The starting design is a 73-residue minibinder that lays its first helix across its target, a plasmid stabilization protein from Bacteroidota, with loops and the end of its third helix adding contacts. All structures and binding outcomes here are computed, not measured.

Target sequence: MAQNTIIWTQTASKQLREVLSFWNKRTHSNRFSNKLLDKIDQRLTLVASFPLEHPQTSLPEVRVAAMNHYSLFYKVKEGRIIIIAFWDNRQDPKKLLDILK

Starting binder: QLVDDDDDGKSGFVLTPREFRTMVSSELTLNDPDASPEAKAEARANLRRIRERLGMTPEEFAQRMRALGWSIQ

Modelled complex:
């Protein structure tokens, strides 16, 4: 029986790196980025436990796990959870559609 | 639509959440010019431990890191 595996796409990984680097540079500290990583760990634990219990988006097969100012967009494929975007919820939603399509 | 990666083999780049966090933190440290030599050495050791658990050569690990958008020195 396959276990749910977390896989980050190149796009999602780059988005995460950009956000973490931004906060490290802006605050001259890794404190905020470490707290964000804690929240990501907590949210992914829930996604791995209940991958189909998070809201679907208007895009087929794409689900969202919201985290206050950020969202994790993912697909579930044969025991794999594929993180396709890490998104700042305060950005223009039209730009999100470009990334997800 | 190119959101799916072809990583369906047992590549071993499947990281636990803790390992993913460690990888991310380590890469940020190695690319920080203000990080101390001790912090950079610890970051390299952490990445080596992950690579060794995955059973990858250094070349395989570096290639997989680049595919995720992470470069290591």
């Amino acid at each position: 029986m396959a276990q749910n595996t977390i896989i980050w796409t190149q796009t999602a990984s780059k988005q995460l790196r950009e956000v973490l680097s931004f906060w490290n540079k802006r605050t001259h500290s890794n404190r905020f980025s470490n707290k964000l990583l804690d929240k990501i760990d907590q949210r992914l634990t829930l996604v791995a436990s209940f991958p189909l219990e998070h809201p679907q988006t208007s895009l087929p097969e794409v689900r969202v796990a919201a985290m206050n100012h950020y969202s994790l967009f993912y697909k579930v494929k044969e025991g794999r959870i594929i993180i396709i975007a890490f998104w700042d919820n305060r950005q223009d939603p039209k730009k999100l559609l470009d990334i997800l399509k | 639509q190119l959101v799916d990666d072809d990583d369906d083999g047992k590549s071993g780049f499947v990281l636990t959440p803790r390992e993913f966090r460690t990888m991310v933190s380590s890469e940020l440290t190695l690319n920080d010019p203000d990080a101390s030599p001790e912090a950079k050495a610890e970051a390299r050791a952490n990445l080596r431990r992950i690579r060794e658990r995955l059973g990858m050569t250094p070349e395989e690990f570096a290639q997989r890191m680049r595919a995720l958008g992470w470069s290591i020195q």

Along the binder's first helix, Phe20 rests on the target's Trp8 and Leu16, Val24 on its Leu37, and Leu28 on its Leu20. The binder's Arg21 also lies against Leu37 and forms salt bridges with target Asp38 and Asp41, while binder Trp70 leans on target Arg17. This design is the first baseline, the running best against which each variant is compared.

## Variant 1: position 14

The first mutation puts threonine in place of the binder's Val14, a loop residue that only grazes target Thr5. The prediction is essentially no change in affinity. Threonine makes no steady contact, and so slight a touch was probably worth little. Valine stays.

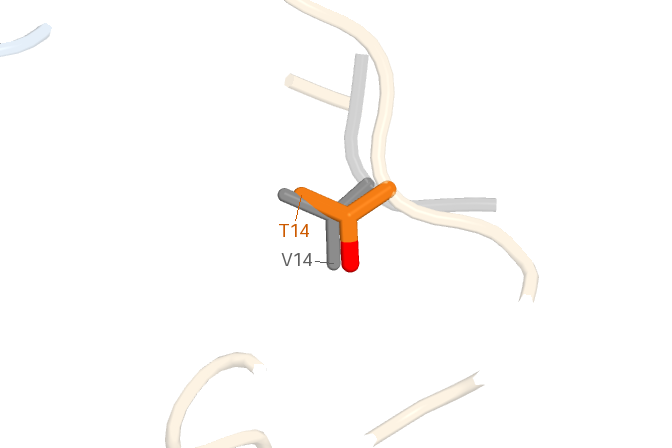
Threonine in place of Val14, with the old binder laid onto the new pose and no target residue near enough to draw; close-ups show old side chains in gray, new ones in orange and target residues in blue. Dashes in these pictures mark polar contacts in a single prediction; the discussion ignores those that don't recur across predictions.

## Variant 2: positions 14 and 24

Alanine goes in place of both Val14, beside target Thr5, and Val24, which sits against target Leu37. The pair is predicted to favor binding strongly and becomes the baseline.

Ala24 still meets Leu37, but the binder shifts. Its Leu15 makes a backbone-to-backbone hydrogen bond with target Ile6, its Pro17 reaches target Leu44, and its Arg21 settles against Asp41, although a backbone hydrogen bond from binder Ala67 to target Gln10 disappears. Smaller side chains may let the binder seat more snugly, but neither mutation can be credited alone.

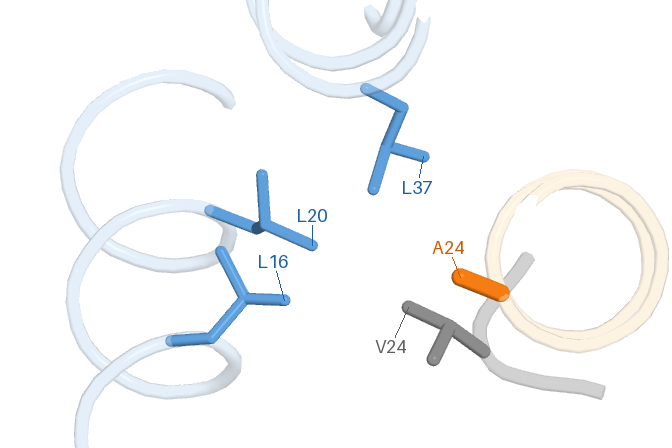
Alanine in place of Val24, with target Leu16, Leu20 and Leu37.

## Variant 3: position 9

Histidine takes the place of the binder's Gly9, a loop residue with no steady target contact. The binder is expected to bind about as before. Histidine lies against target Ile7 and Ile82, and binder Asp6 gains a salt bridge with target Lys77. Why the added contacts bring no benefit is unclear, and glycine stays.

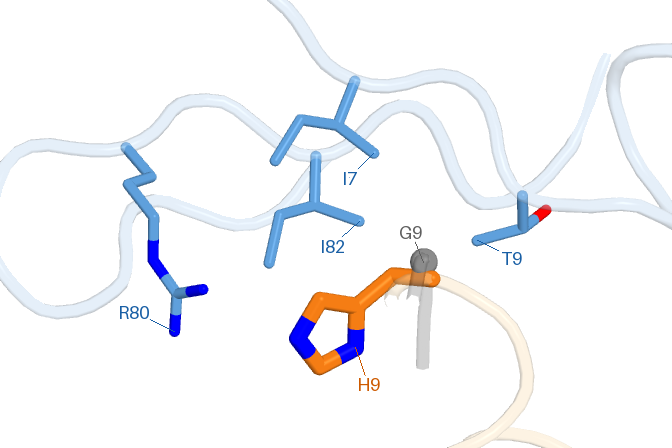
Histidine in place of Gly9, with target Ile7, Thr9, Arg80 and Ile82.

## Variant 4: position 70

Next comes methionine in place of the binder's Trp70, which now hydrogen-bonds to target Ser13 and covers target Leu16, Arg17 and Leu20. In the model this seems binding-neutral. Methionine keeps only the Arg17 contact, while binder Ala67 regains its backbone hydrogen bond to Gln10, perhaps offsetting the loss. The baseline keeps tryptophan.

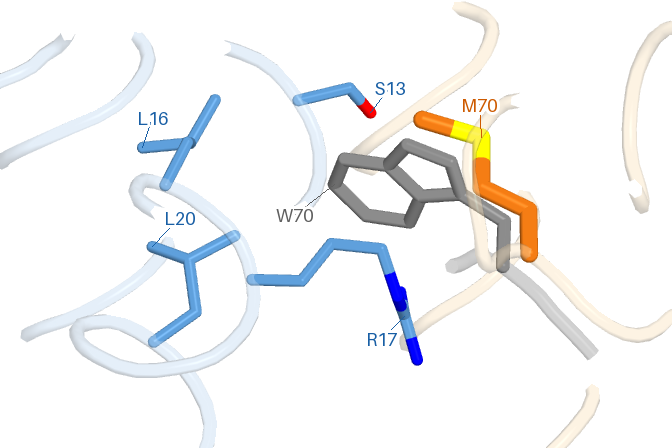
Methionine in place of Trp70, with target Ser13, Leu16, Arg17 and Leu20.

## Variant 5: position 67

This variant has isoleucine in place of Ala67, on the binder's third helix, where alanine just brushes target Gln10 and Lys14. The mutation is computed to enhance affinity and joins the baseline. Isoleucine presses against Gln10. Glutamine has a nonpolar stretch below its polar tip, and the larger side chain probably covers surface that alanine could hardly reach.

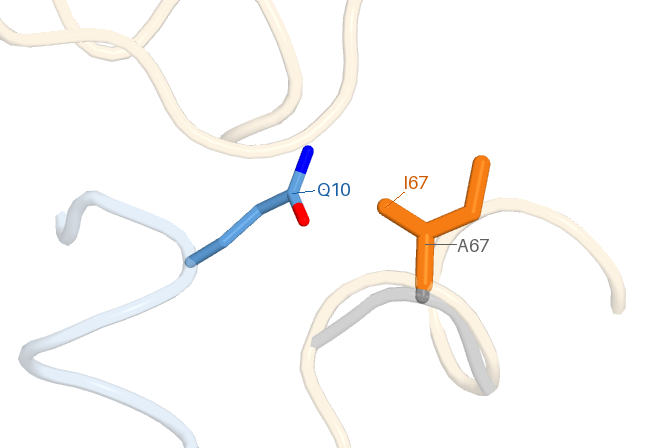
Isoleucine in place of Ala67, with target Gln10.

## Variant 6: position 21

Isoleucine goes in place of the binder's Arg21, which lies on target Leu37 and Asp41, hydrogen-bonds to the Asn34 backbone and forms a salt bridge with Asp38. The prediction is a large loss in affinity, so arginine stays.

Isoleucine still touches Leu37 and Asp41 and adds target Ile40, but it cannot supply either polar bond. Farther off, binder Ser11 and Ile67 lose their packing on Gln10. A purely greasy side chain is probably a poor neighbor for these acidic residues.

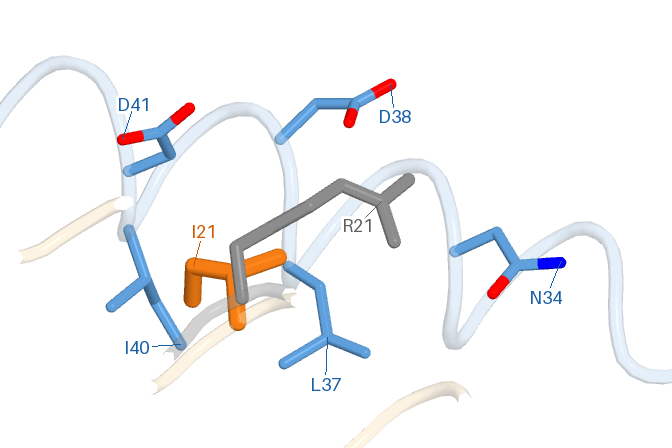
Isoleucine in place of Arg21, with target Asn34, Leu37, Asp38, Ile40 and Asp41.

## Variant 7: positions 4 and 18

Here the binder has threonine in place of Asp4, which grazes target Gln10, and lysine in place of Arg18, which forms a salt bridge with target Asp41. The pair is predicted to disfavor binding strongly and is dropped.

Neither new residue holds a steady contact. The binder shifts, losing the backbone bond between its Leu15 and target Ile6. Lysine keeps the charge but lacks arginine's reach and broad bonding tip, a plausible cause, though the threonine may contribute.

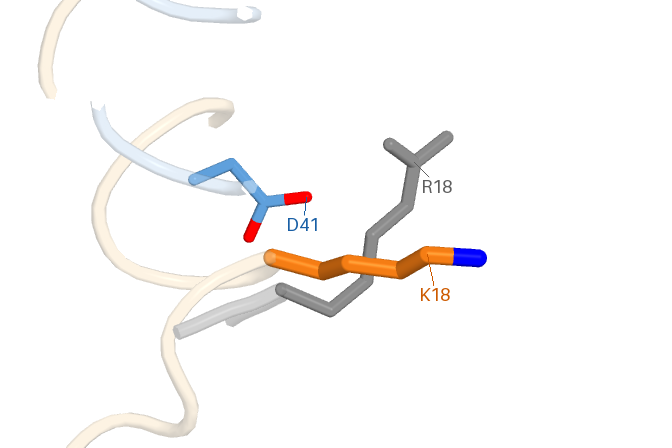
Lysine in place of Arg18, with target Asp41.

## Variant 8: position 69

Glutamate takes the place of the binder's Gly69, a loop residue lightly touching target Lys14 and Arg17. The binder is now expected to bind far less readily, so glycine stays.

Despite the positive charges nearby, glutamate finds no steady partner. Binder Glu27 loses its salt bridge with Arg17, and binder Leu68 its backbone hydrogen bond to Ser13. Glycine may permit a turn that other residues would strain.

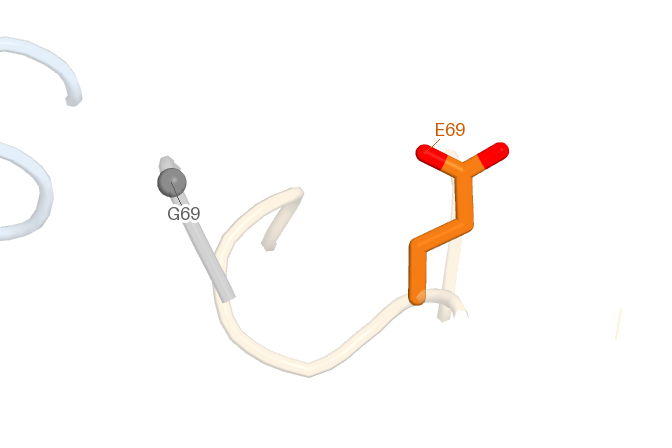
Glutamate in place of Gly69, with the old binder laid onto the new pose and no target residue near enough to draw.

## Variant 9: positions 20 and 29

Leucine goes in place of the binder's Phe20, which rests on target Trp8 and Leu16, and histidine in place of Thr29, at the fringe near target Asn30. In the model this seems to hurt binding badly, and neither is kept. No reliable pose emerges, so there are no new contacts to read. Losing the aromatic ring is a reasonable suspect, but the histidine could also matter.

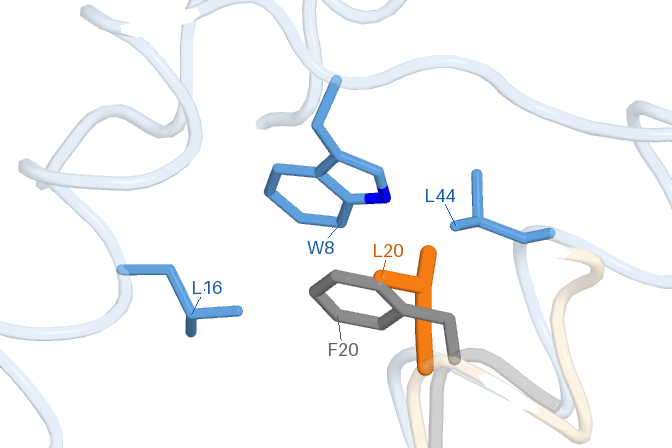
Leucine in place of Phe20, laid onto the earlier design's pose, with target Trp8, Leu16 and Leu44.

## Variant 10: positions 17 and 20

Leucine in place of Phe20 now comes with lysine in place of the binder's Pro17, which nestles against target Ile6, Leu44 and Thr45. The combination is computed to reduce affinity sharply and is dropped. Again the binder's position is uncertain. A long, charged lysine would seem ill suited to proline's largely nonpolar spot, but the leucine confounds that reading.

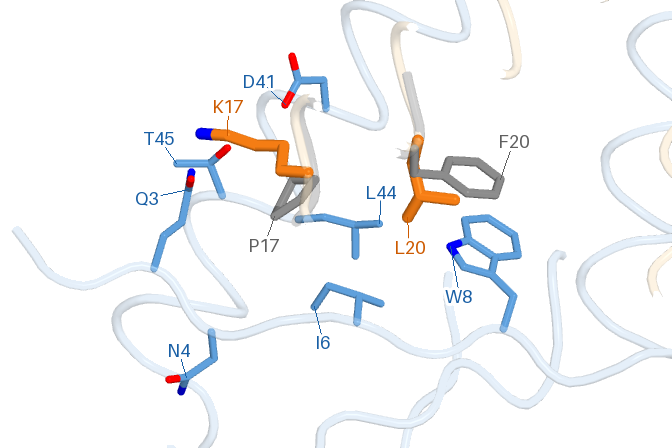
Lysine in place of Pro17 and leucine in place of Phe20, laid onto the earlier design's pose, with target Gln3, Asn4, Ile6, Trp8, Asp41, Leu44 and Thr45.

## Variant 11: position 21

Histidine goes in place of the binder's Arg21, the residue spanning target Asn34, Leu37, Asp38 and Asp41. The prediction is little change in affinity, and arginine stays. Histidine lies on Leu37 and Asp41 and hydrogen-bonds to Asp38. Set beside the isoleucine variant, this suggests the position needs packing plus a polar partner for Asp38, though not necessarily a full salt bridge.

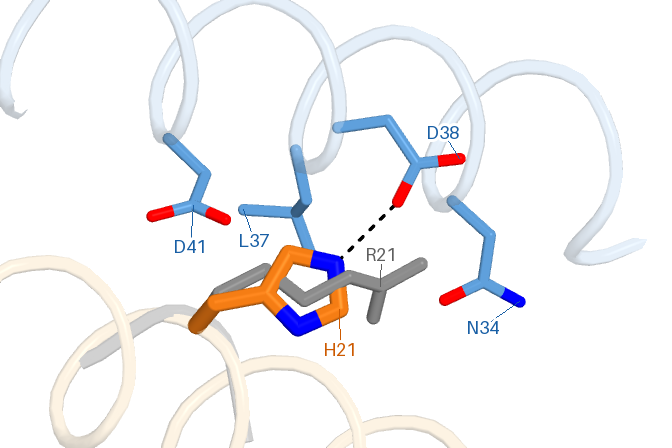
Histidine in place of Arg21, with target Asn34, Leu37, Asp38 and Asp41.

## Variant 12: positions 13 and 18

The binder takes tryptophan in place of Phe13, which skims target Ile6, Ile7 and Trp8, and tyrosine in place of Arg18, the salt-bridge partner of Asp41. Together they are predicted to disfavor binding strongly, and both are dropped.

Tryptophan only skims the same residues, tyrosine hardly reaches Asp41, and binder Ser11 lets go of Gln10. Both replacements of Arg18 have cost the salt bridge, which suggests it matters, although neither came alone.

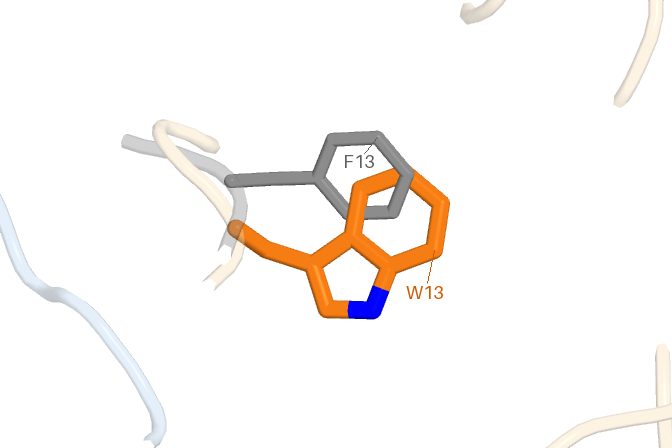
Tryptophan in place of Phe13, with no target residue near enough to draw.

## Variant 13: positions 24 and 68

Aspartate goes in place of the binder's Ala24, against target Leu37, and phenylalanine in place of Leu68, which lies on target Gln10 and Ser13 and bonds to the latter through its backbone. The binder is expected to bind far less readily, so the baseline stands. The model finds no dependable pose. Burying a charge against leucine could explain this, as could crowding by the new ring.

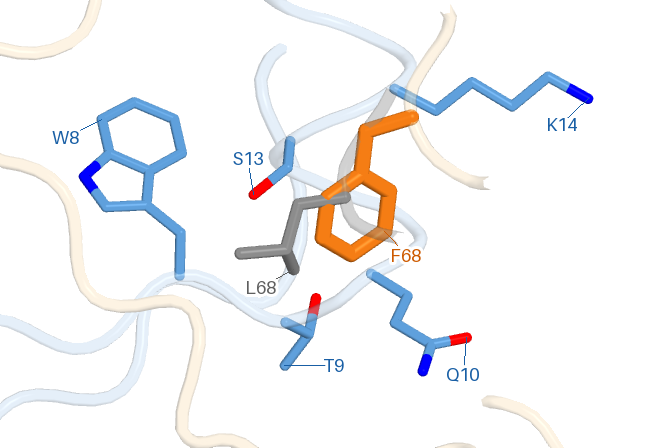
Phenylalanine in place of Leu68, with target Trp8, Thr9, Gln10, Ser13 and Lys14.

## Variant 14: positions 14 and 20

This variant pairs glutamine in place of the binder's Ala14, now resting on target Ile7, with leucine in place of Phe20, over Trp8 and Leu16. In the model it seems to hurt binding severely and is dropped. Once more no convincing pose forms. All three variants with leucine at binder position 20 share this fate, which points toward the phenylalanine ring without isolating it.

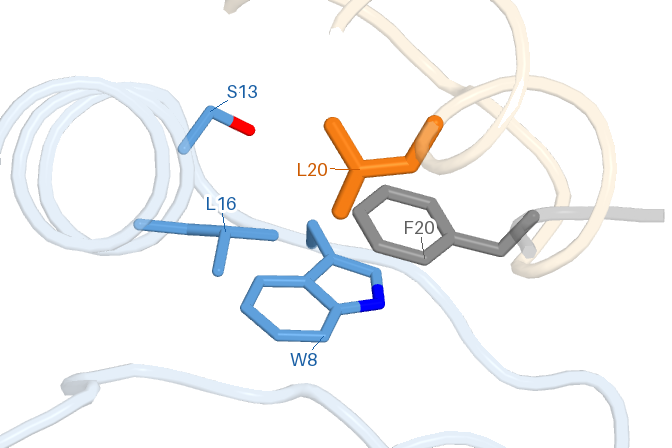
Leucine in place of Phe20, with target Trp8, Ser13 and Leu16.

## Variant 15: position 25

Aspartate takes the place of Ser25, on the binder's first helix and in light contact with target Asn34 and Leu37. The mutation is computed to reduce affinity greatly, so serine stays.

Aspartate touches those residues just as lightly, but binder Leu28 loses target Leu20, and binder Asp32 loses its hydrogen bond to Asn30. A negative charge near the target's acidic patch may nudge this end of the helix away.

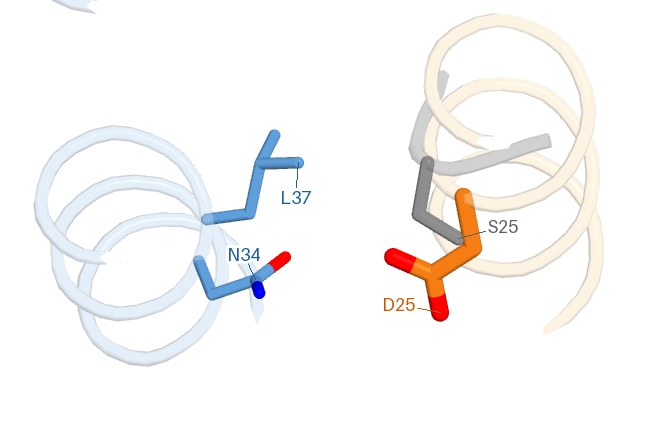
Aspartate in place of Ser25, with target Asn34 and Leu37.

## Variant 16: positions 13 and 15

Tryptophan goes in place of the binder's Phe13, which skims target Ile6 through Trp8, and phenylalanine in place of Leu15, whose backbone pairs with Ile6. The prediction is a large loss in affinity, and neither is kept.

The backbone bond survives, but hydrogen bonds from binder Ser11 to Gln10 and from binder Asp32 to Asn30 vanish, as does binder Glu27's packing on Arg17. Extra bulk may unsettle the fit, though the local contacts offer little explanation.

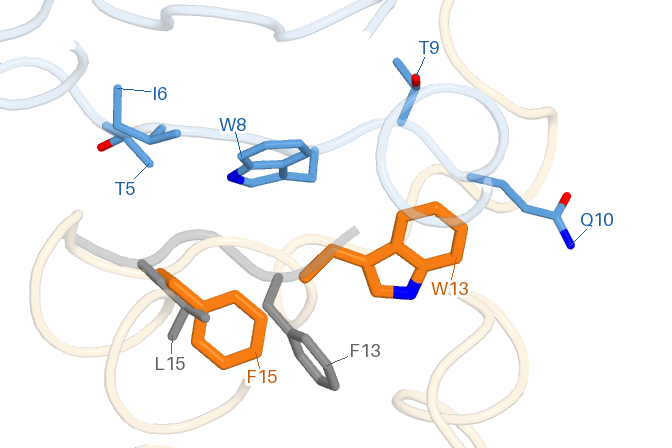
Phenylalanine in place of Leu15 and tryptophan in place of Phe13, with target Thr5, Ile6, Trp8, Thr9 and Gln10.

## Variant 17: position 14

Isoleucine goes in place of the binder's Ala14, which rests on target Ile7. It is predicted to be roughly binding-neutral, and alanine stays. Isoleucine contacts target Thr5 as well as Ile7, while binder Ser11 loses Gln10, possibly an even trade. This tolerance hints that the earlier double-alanine gain owed more to position 24.

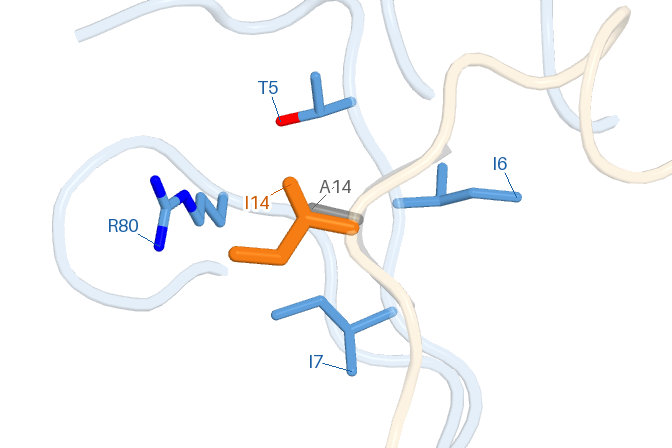
Isoleucine in place of Ala14, with target Thr5, Ile6, Ile7 and Arg80.

## What the target wants

The best design is variant 5, with alanine in place of Val14 and Val24 and isoleucine in place of Ala67. It is predicted to bind far better than the start, through a confidently modelled interface.

Final binder: QLVDDDDDGKSGFALTPREFRTMASSELTLNDPDASPEAKAEARANLRRIRERLGMTPEEFAQRMRILGWSIQ

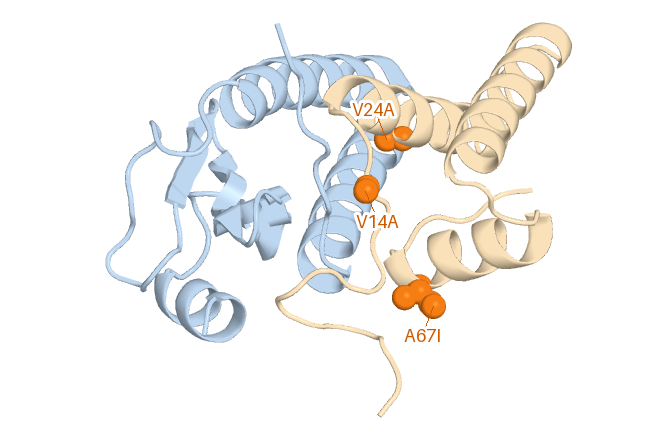
The whole final complex, with the target in pale blue, the binder in pale orange and side chains that differ from the start as orange spheres.

The predictions favor a first helix with a close-fitting nonpolar face: binder Pro17 against target Ile6 and Leu44, aromatic Phe20 on Trp8 and Leu16, and small Ala24 against Leu37. Beside it, the target's acids appear to want binder Arg18 at Asp41 and a hydrogen-bond donor, arginine or histidine, at position 21 for Asp38. For positions 17, 18, 20 and 24, the evidence comes only from paired mutations.

Away from that helix, the predictions favor isoleucine at binder position 67 against target Gln10, glycine at 69, and preserving the backbone bond from binder Leu15 to target Ile6. Binder positions 9, 14 and 70 tolerate some change. The predictions argue against isoleucine at 21, aspartate at 25 and glutamate at 69 and, less certainly, against leucine at 20, a charge at 24, or bulkier rings at 13 and 15.